Designing a minibinder against a CDI immunity protein

The target is a CDI immunity protein domain-containing protein from Eubacteriales.

Target sequence: MRVRIKYSGKYVSEYSPMINYFNRLNDKDFKEAITLFSKDCGFGIDYYSCSFASNWHPLEDGYFESGVQFVDSSGGNERKVIVDYATFYKFLKMACDDYLEDHPEEQNKVEEALKTIRDRYNI

Starting binder sequence: MEVKLTQKDGKSILEIGDVIIYINSPVKAKQVKPQLLAFFFLEDGVFKKLVYNKETDEIEIYPTNPRDF

Modelled complex:
């Protein structure tokens, strides 16, 4: 397990499904997640998942109108948070900065993915 | 509308009435609701689902979570 998000600010408990998501991904899965996020796709592994509102048809049971949903089932009970796109990007940027410390050669690719996400949500 | 899915050699043809969709991957079909069919596939490295509503005849394509495939 790698600690990518060292957030201790306001709402730490509320954001725990999102923070745990980014902190549970190894480098391979994190790279795959960034790639899928840039393509408007969610990504999940083990007890952790991330999905965008755009991934759901209104008649599907998982539907939510807007934002990004993180689900954490690692504690025996399902915990969820839906965050707005600006909050999602803030934490994604923190996780990407941590990833790039060990992978400086991937900076251009990661920044391109981040720009794609900013442009999609007008951030 | 009539729905027909033909799969051969890792490729699929999905027909919904007069609409013909060529898909360069296997397709997994799932009935989400009595009126709602979903077809999961891979296109250019992106997981997608085509959702057909039999009551409205609407076809919509969504990016999807790999866990759904």
């Amino acid at each position: 397990m790698r600690v990518r998000i060292k957030y201790s600010g306001k709402y730490v408990s509320e954001y725990s499904p999102m923070i745990n998501y980014f902190n549970r991904l190894n480098d391979k899965d994190f790279k795959e997640a960034i790639t899928l996020f840039s393509k408007d796709c969610g990504f999940g592994i083990d007890y952790y998942s991330c999905s965008f509102a755009s991934n759901w048809h209104p008649l599907e049971d998982g539907y939510f109108e807007s934002g990004v949903q993180f689900v954490d089932s690692s504690g025996g009970n399902e915990r969820k948070v839906i965050v707005d796109y600006a909050t999602f990007y803030k934490f994604l940027k923190m996780a990407c900065d941590d990833y790039l410390e060990d992978h400086p050669e991937e900076q251009n690719k990661v920044e391109e993915a981040l720009k794609t996400i900013r442009d999609r949500y007008n951030i | 509308m009539e729905v027909k899915l033909t799969q051969k050699d890792g490729k699929s043809i999905l027909e919904i009435g007069d609409v013909i969709i060529y898909i360069n991957s296997p397709v997994k079909a799932k009935q989400v609701k009595p009126q709602l069919l979903a077809f999961f596939f891979l296109e250019d490295g992106v997981f997608k689902k085509l959702v057909y509503n039999k009551e409205t005849d609407e076809i919509e394509i969504y990016p999807t979570n790999p866990r759904d495939f």

All the structures and binding effects described here are predicted by computer, and none has been measured.

The first candidate is L36T, at a strand position where the binder's leucine rests against target H57 and L59. Predicted affinity falls sharply, and the starting design stays. The variant cannot be placed on the target with confidence. Threonine is shorter and more polar, and probably cannot cover those two residues as leucine does.

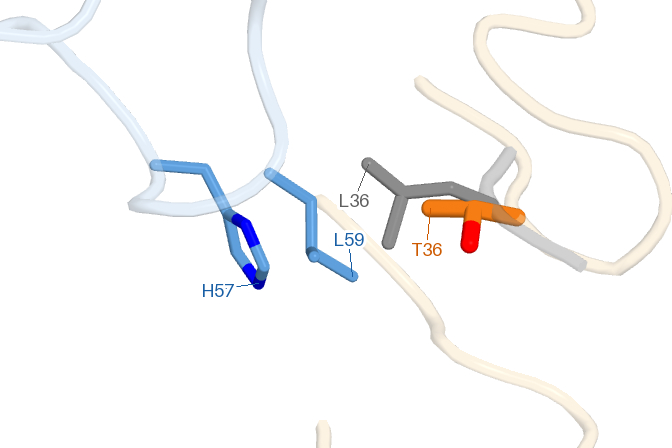
L36T laid onto the earlier design's pose, with the old side chain in gray, the new one in orange, and target H57 and L59 in blue. In every panel, a dashed line is a polar contact in that particular model; the discussion ignores those that don't recur across predictions.

V46I adds a carbon to a binder valine that touches target K39. Predicted affinity barely moves, so valine remains. Isoleucine keeps that contact and reaches target C41, while binder N65 gains a hydrogen bond to the backbone of target C50. The extra contacts seem to be worth little.

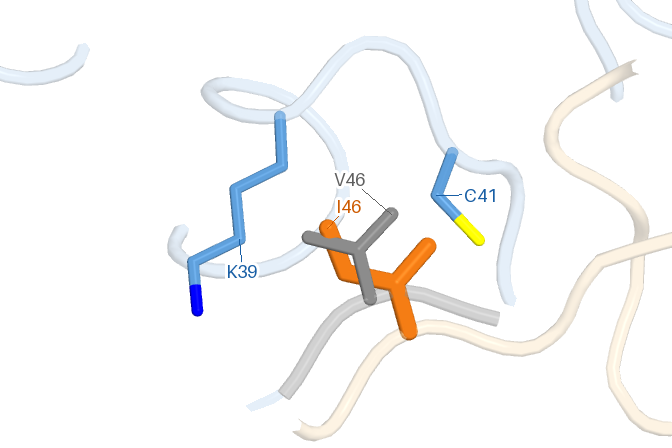
V46I beside target K39 and C41.

Binder V51 sits on the same strand, against target H57, and V51E gives it a negative charge. The result is a large drop in predicted affinity, and the substitution is discarded. No reliable bound structure emerges. Burying a carboxylate is likely to be costly here, especially with target E60 nearby.

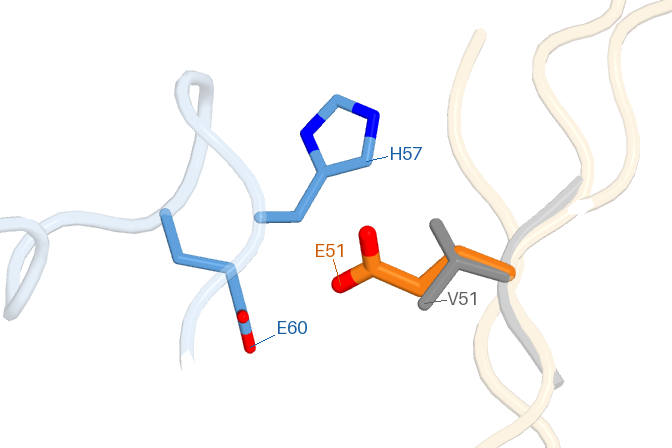
V51E laid onto the earlier pose, with target H57 and E60.

R67L replaces a binder loop arginine that lies against target G44 and hydrogen-bonds to the backbone of target D46. Predicted affinity holds steady, and arginine is retained. Leucine still touches G44 but loses the hydrogen bond, which suggests that this bond contributes little.

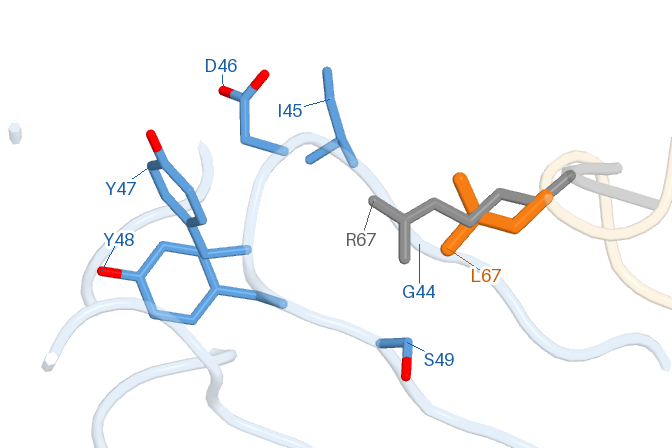
R67L along the target stretch from G44 to S49.

L36P puts proline in place of the binder leucine that covers target H57 and L59. Predicted affinity plunges, so leucine stays. There is no dependable pose to inspect, but proline probably both gives up the packing and disturbs the strand, since it restricts the backbone and has no amide hydrogen.

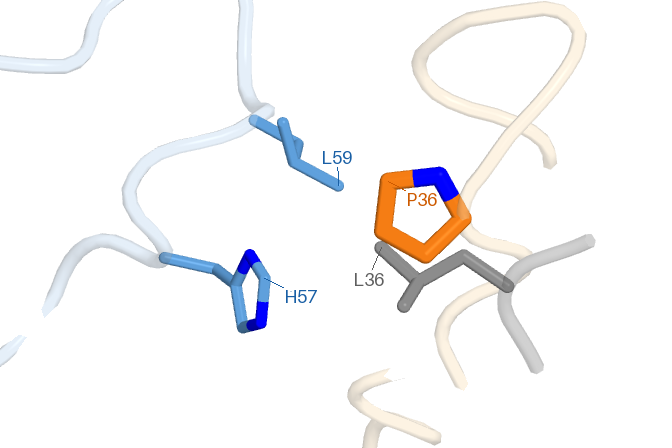
L36P with target H57 and L59.

F47Y adds a hydroxyl to a binder strand phenylalanine that only grazes target L36 and C41. Predicted affinity rises, making this the best design so far. The tyrosine settles against target L36, and binder N65 comes into contact with target G42. The gain may come from a better-seated ring, with a polar tip that tolerates water at the edge of the contact.

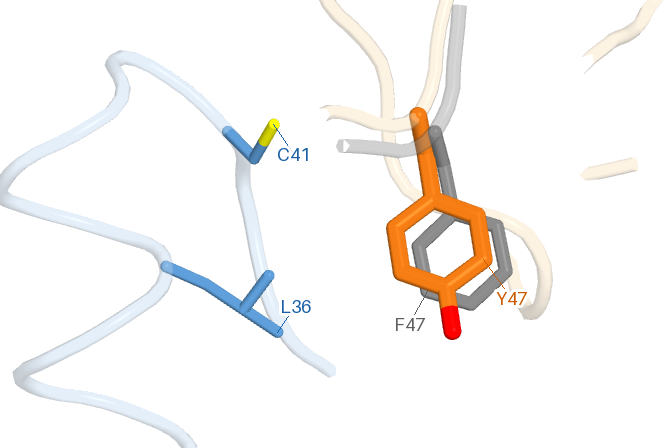
F47Y near target L36 and C41.

With Y47 carried forward, Y62F removes the hydroxyl from a binder strand tyrosine lying against target N55, W56 and H57. There is no real change in predicted affinity, and tyrosine stays. Phenylalanine touches the same three residues, and binder E60 gains a hydrogen bond to target H57. The ring appears to matter more than its hydroxyl.

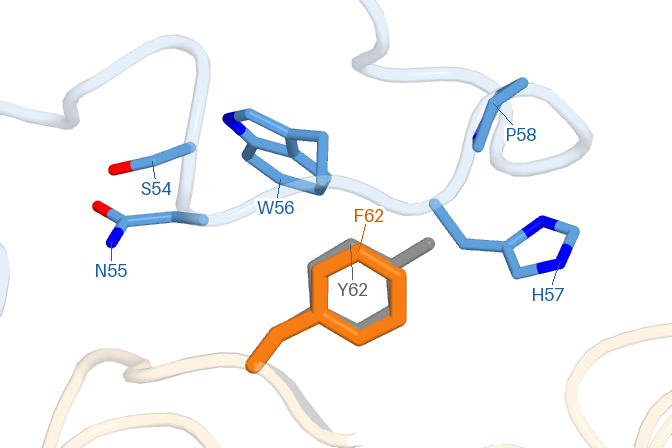
Y62F with target residues S54 to P58.

Next door, binder P63 touches target D40 and hydrogen-bonds through its backbone to target N55. With P63N, predicted affinity goes up, and the substitution joins the best design so far. Asparagine keeps the bond to N55 and trades the D40 contact for a hydrogen bond to the backbone of target K39. That bond might help, or the strand may simply sit better without proline's rigid ring.

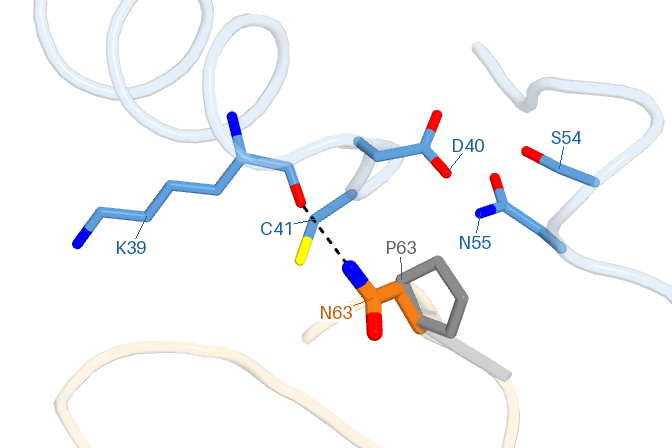
P63N among target K39, D40, C41, S54 and N55.

K49S shortens a binder strand lysine that forms a salt bridge with target E60 and a hydrogen bond to the backbone of target N55. Predicted affinity falls, so lysine is kept. Serine makes no lasting contact with the target. Binder V32, K33 and V46 pick up contacts, but binder Y47 leaves target L36, and binder N65 loses its hold on target F43 and G44. Lysine's reach and charge probably help to position the wider interface.

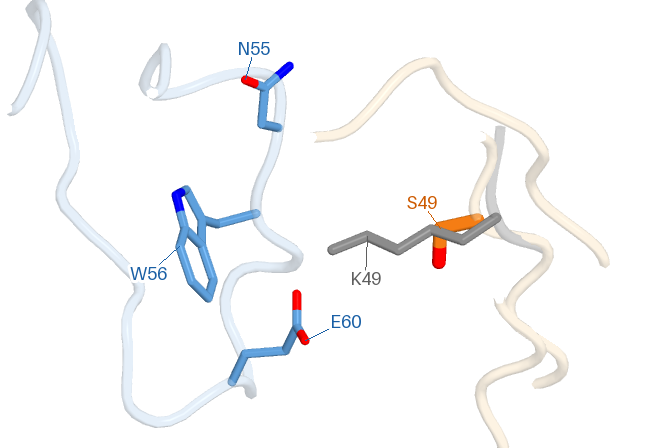
K49S with target N55, W56 and E60.

Y62W enlarges the binder ring that meets target N55, W56 and H57. This candidate loses a great deal of predicted affinity and is set aside. Tryptophan keeps W56 and H57 but exchanges N55 for target S54 and P58. Although a few contacts form elsewhere, binder N65 loses its hydrogen bond to target G44, and binder P66 parts from target L36. The bulkier ring may push the binder into a poorer fit.

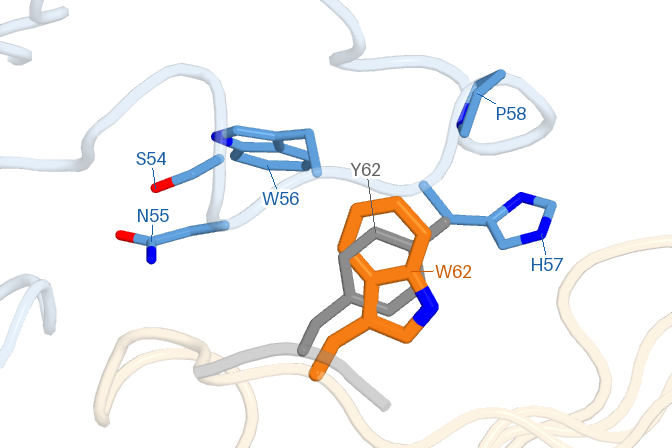
Y62W beside target S54, N55, W56, H57 and P58.

Binder K33, on a strand, forms a salt bridge with target D61. Substituting tyrosine, K33Y, leaves predicted affinity about where it was, and lysine remains. The ring leans on target L59, while binder V32 meets target E60. Either the new packing offsets the lost salt bridge, or neither counts for much.

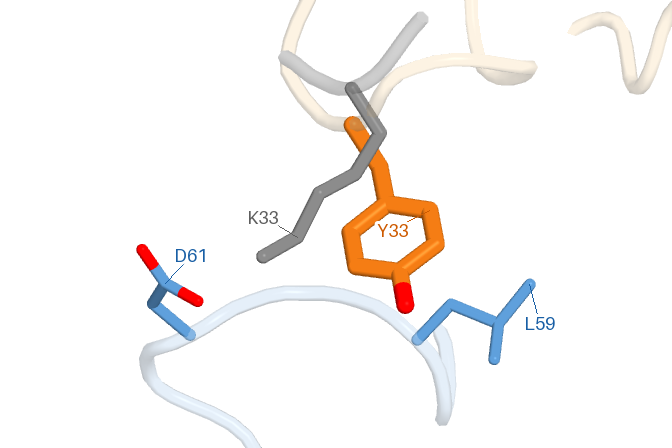
K33Y with target L59 and D61.

N63K replaces the binder asparagine that hydrogen-bonds to target K39 and, through its backbone, to target N55. Predicted affinity is essentially unchanged, so asparagine stays. Lysine keeps the N55 bond, loses the K39 bond and touches target D40, while binder P66 gains a contact with target F43. Since the K39 bond can go at no apparent cost, the earlier gain here may owe more to removing proline.

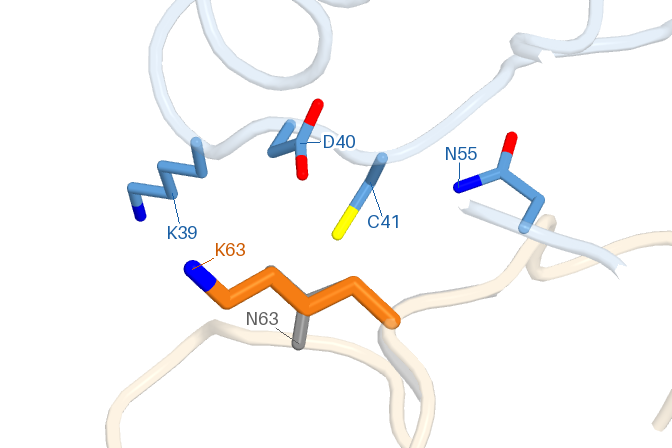
N63K near target K39, D40, C41 and N55.

V46E places an acid where the binder's valine touches target K39. Predicted affinity stays level, and the substitution is not adopted. Glutamate lies against the lysine without forming a salt bridge, despite their opposite charges. The site may be exposed enough to water to accept a charge without rewarding it.

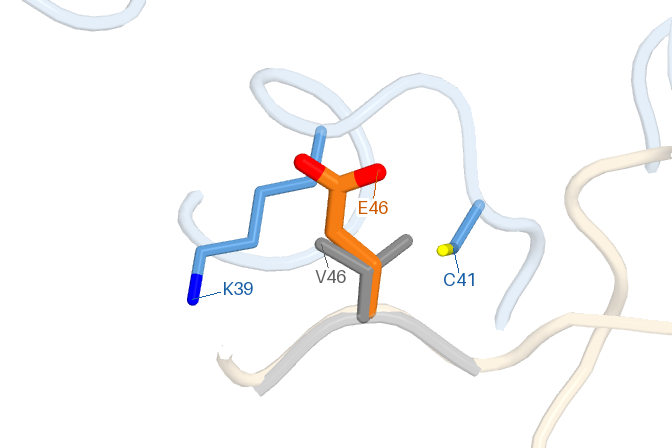
V46E with target K39 and C41.

L36Q swaps the binder leucine on target H57 and L59 for a polar side chain of similar size. Predicted affinity drops steeply, and leucine is retained. This variant also lacks a trustworthy pose. Glutamine has the length that threonine lacks, so the three substitutions here together suggest a need for hydrophobic bulk on an intact strand.

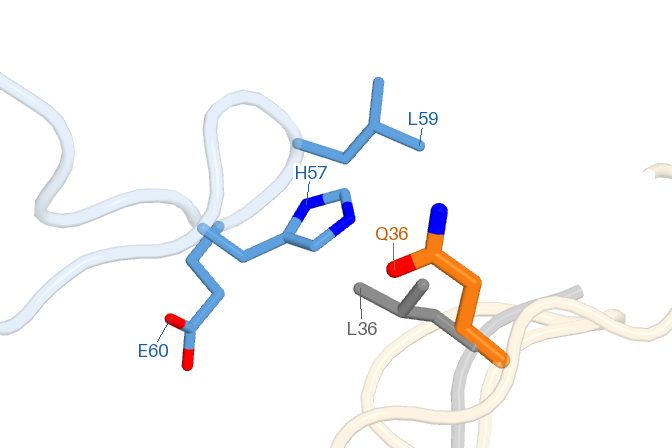
L36Q laid onto the earlier pose, with target H57, L59 and E60.

V46A trims the binder valine beside target K39 to a single methyl group. Predicted affinity climbs, and this becomes the best design so far. Alanine still touches K39, the backbone of binder D44 now hydrogen-bonds to that lysine, and binder N63 rests against target D40 and C41. A small side chain probably lets its neighbors approach more closely, which would explain why isoleucine and glutamate bring no benefit.

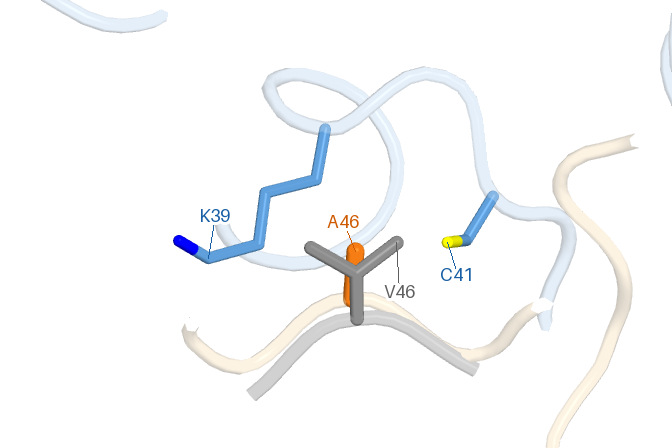
V46A next to target K39 and C41.

N65L changes a binder loop asparagine that contacts target G42 and F43. The candidate gains predicted affinity, and leucine is carried forward. It keeps both contacts and extends to target S51 and N55. Leucine is close to asparagine in shape but nonpolar, so it likely fills this patch with less penalty for shedding water.

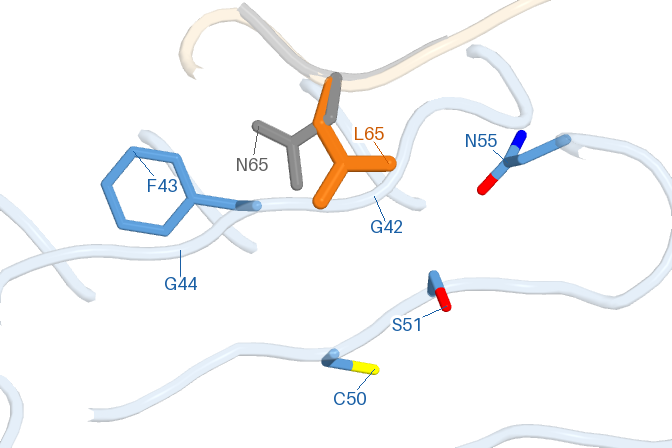
N65L among target G42, F43, G44, C50, S51 and N55.

In the same loop, P66Y replaces a binder proline that sits against target L36. Predicted affinity declines, so proline stays. Tyrosine touches target F43 and makes backbone-to-backbone hydrogen bonds with target G42 and G44. However, binder L65 loses target N55, and binder R67 gives up target G44 and D46 for a hydrogen bond to target S49. Proline may hold the loop in a shape that is worth more than the added bonds.

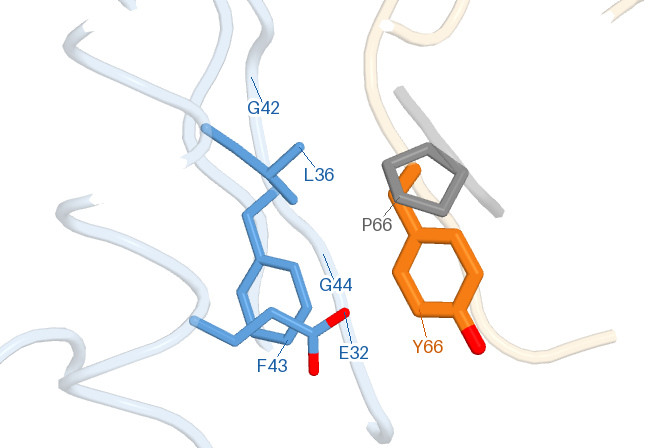
P66Y with target E32, L36, G42, F43 and G44.

N53H alters a binder strand asparagine that just brushes target L59. Predicted affinity is much the same, and asparagine is kept. Histidine makes equally faint contact, and binder E60 loses its hydrogen bond to target H57. This position seems too peripheral for the swap to matter.

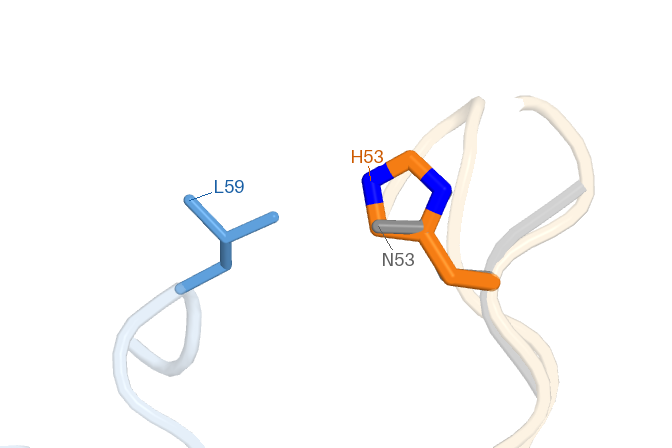
N53H near target L59.

Y62E puts glutamate in place of the binder ring on target N55, W56 and H57. Predicted affinity falls a long way, and tyrosine remains. The prediction yields no convincing bound arrangement. Glutamate presumably cannot supply the ring's flat surface, and its charge may be unwelcome near target E60.

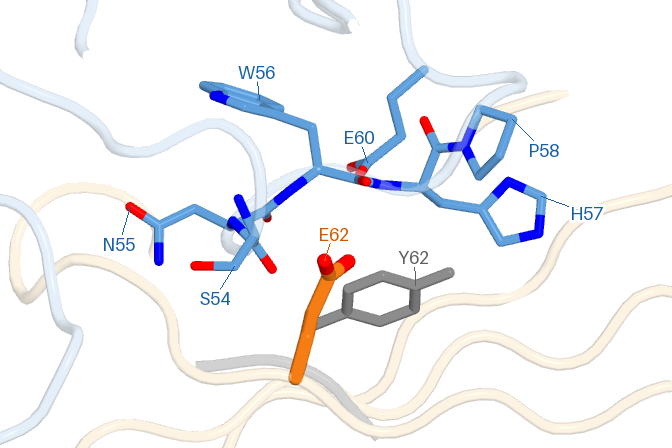
Y62E laid onto the earlier pose, with target S54 to P58 and E60.

The best design overall combines V46A, F47Y, P63N and N65L. Its predicted affinity is far higher than that of the starting design, and its interface is modelled with confidence.

Final binder sequence: MEVKLTQKDGKSILEIGDVIIYINSPVKAKQVKPQLLAFFFLEDGAYKKLVYNKETDEIEIYNTLPRDF

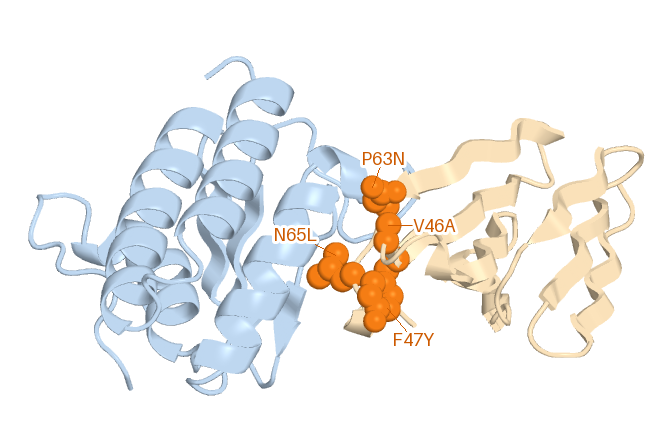
The whole final complex, with the target in pale blue, the binder in pale orange, and the side chains that differ from the start as orange spheres.

Above all, the predictions favor a binder that covers the target stretch from N55 to L59 with well-fitted hydrophobic side chains. That means leucine at binder position 36, valine at 51, and a single aromatic ring, tyrosine or phenylalanine, at 62. Beside them, binder K49 supplies a long, positive side chain that reaches target E60.

Against target L36 and the stretch from K39 to G44, the predictions favor a small alanine at binder position 46, tyrosine at 47, asparagine or lysine in place of proline at 63, leucine at 65 and proline at 66. Binder positions 33, 53 and 67 look more forgiving, though each has only one substitution to judge by.

The changes to avoid in the binder are polar residues or proline at 36, an acid at 51 or 62, and tryptophan at 62, all of which carry large predicted losses. Serine at 49 and tyrosine at 66 cost less but are also disfavored, even though each creates new contacts.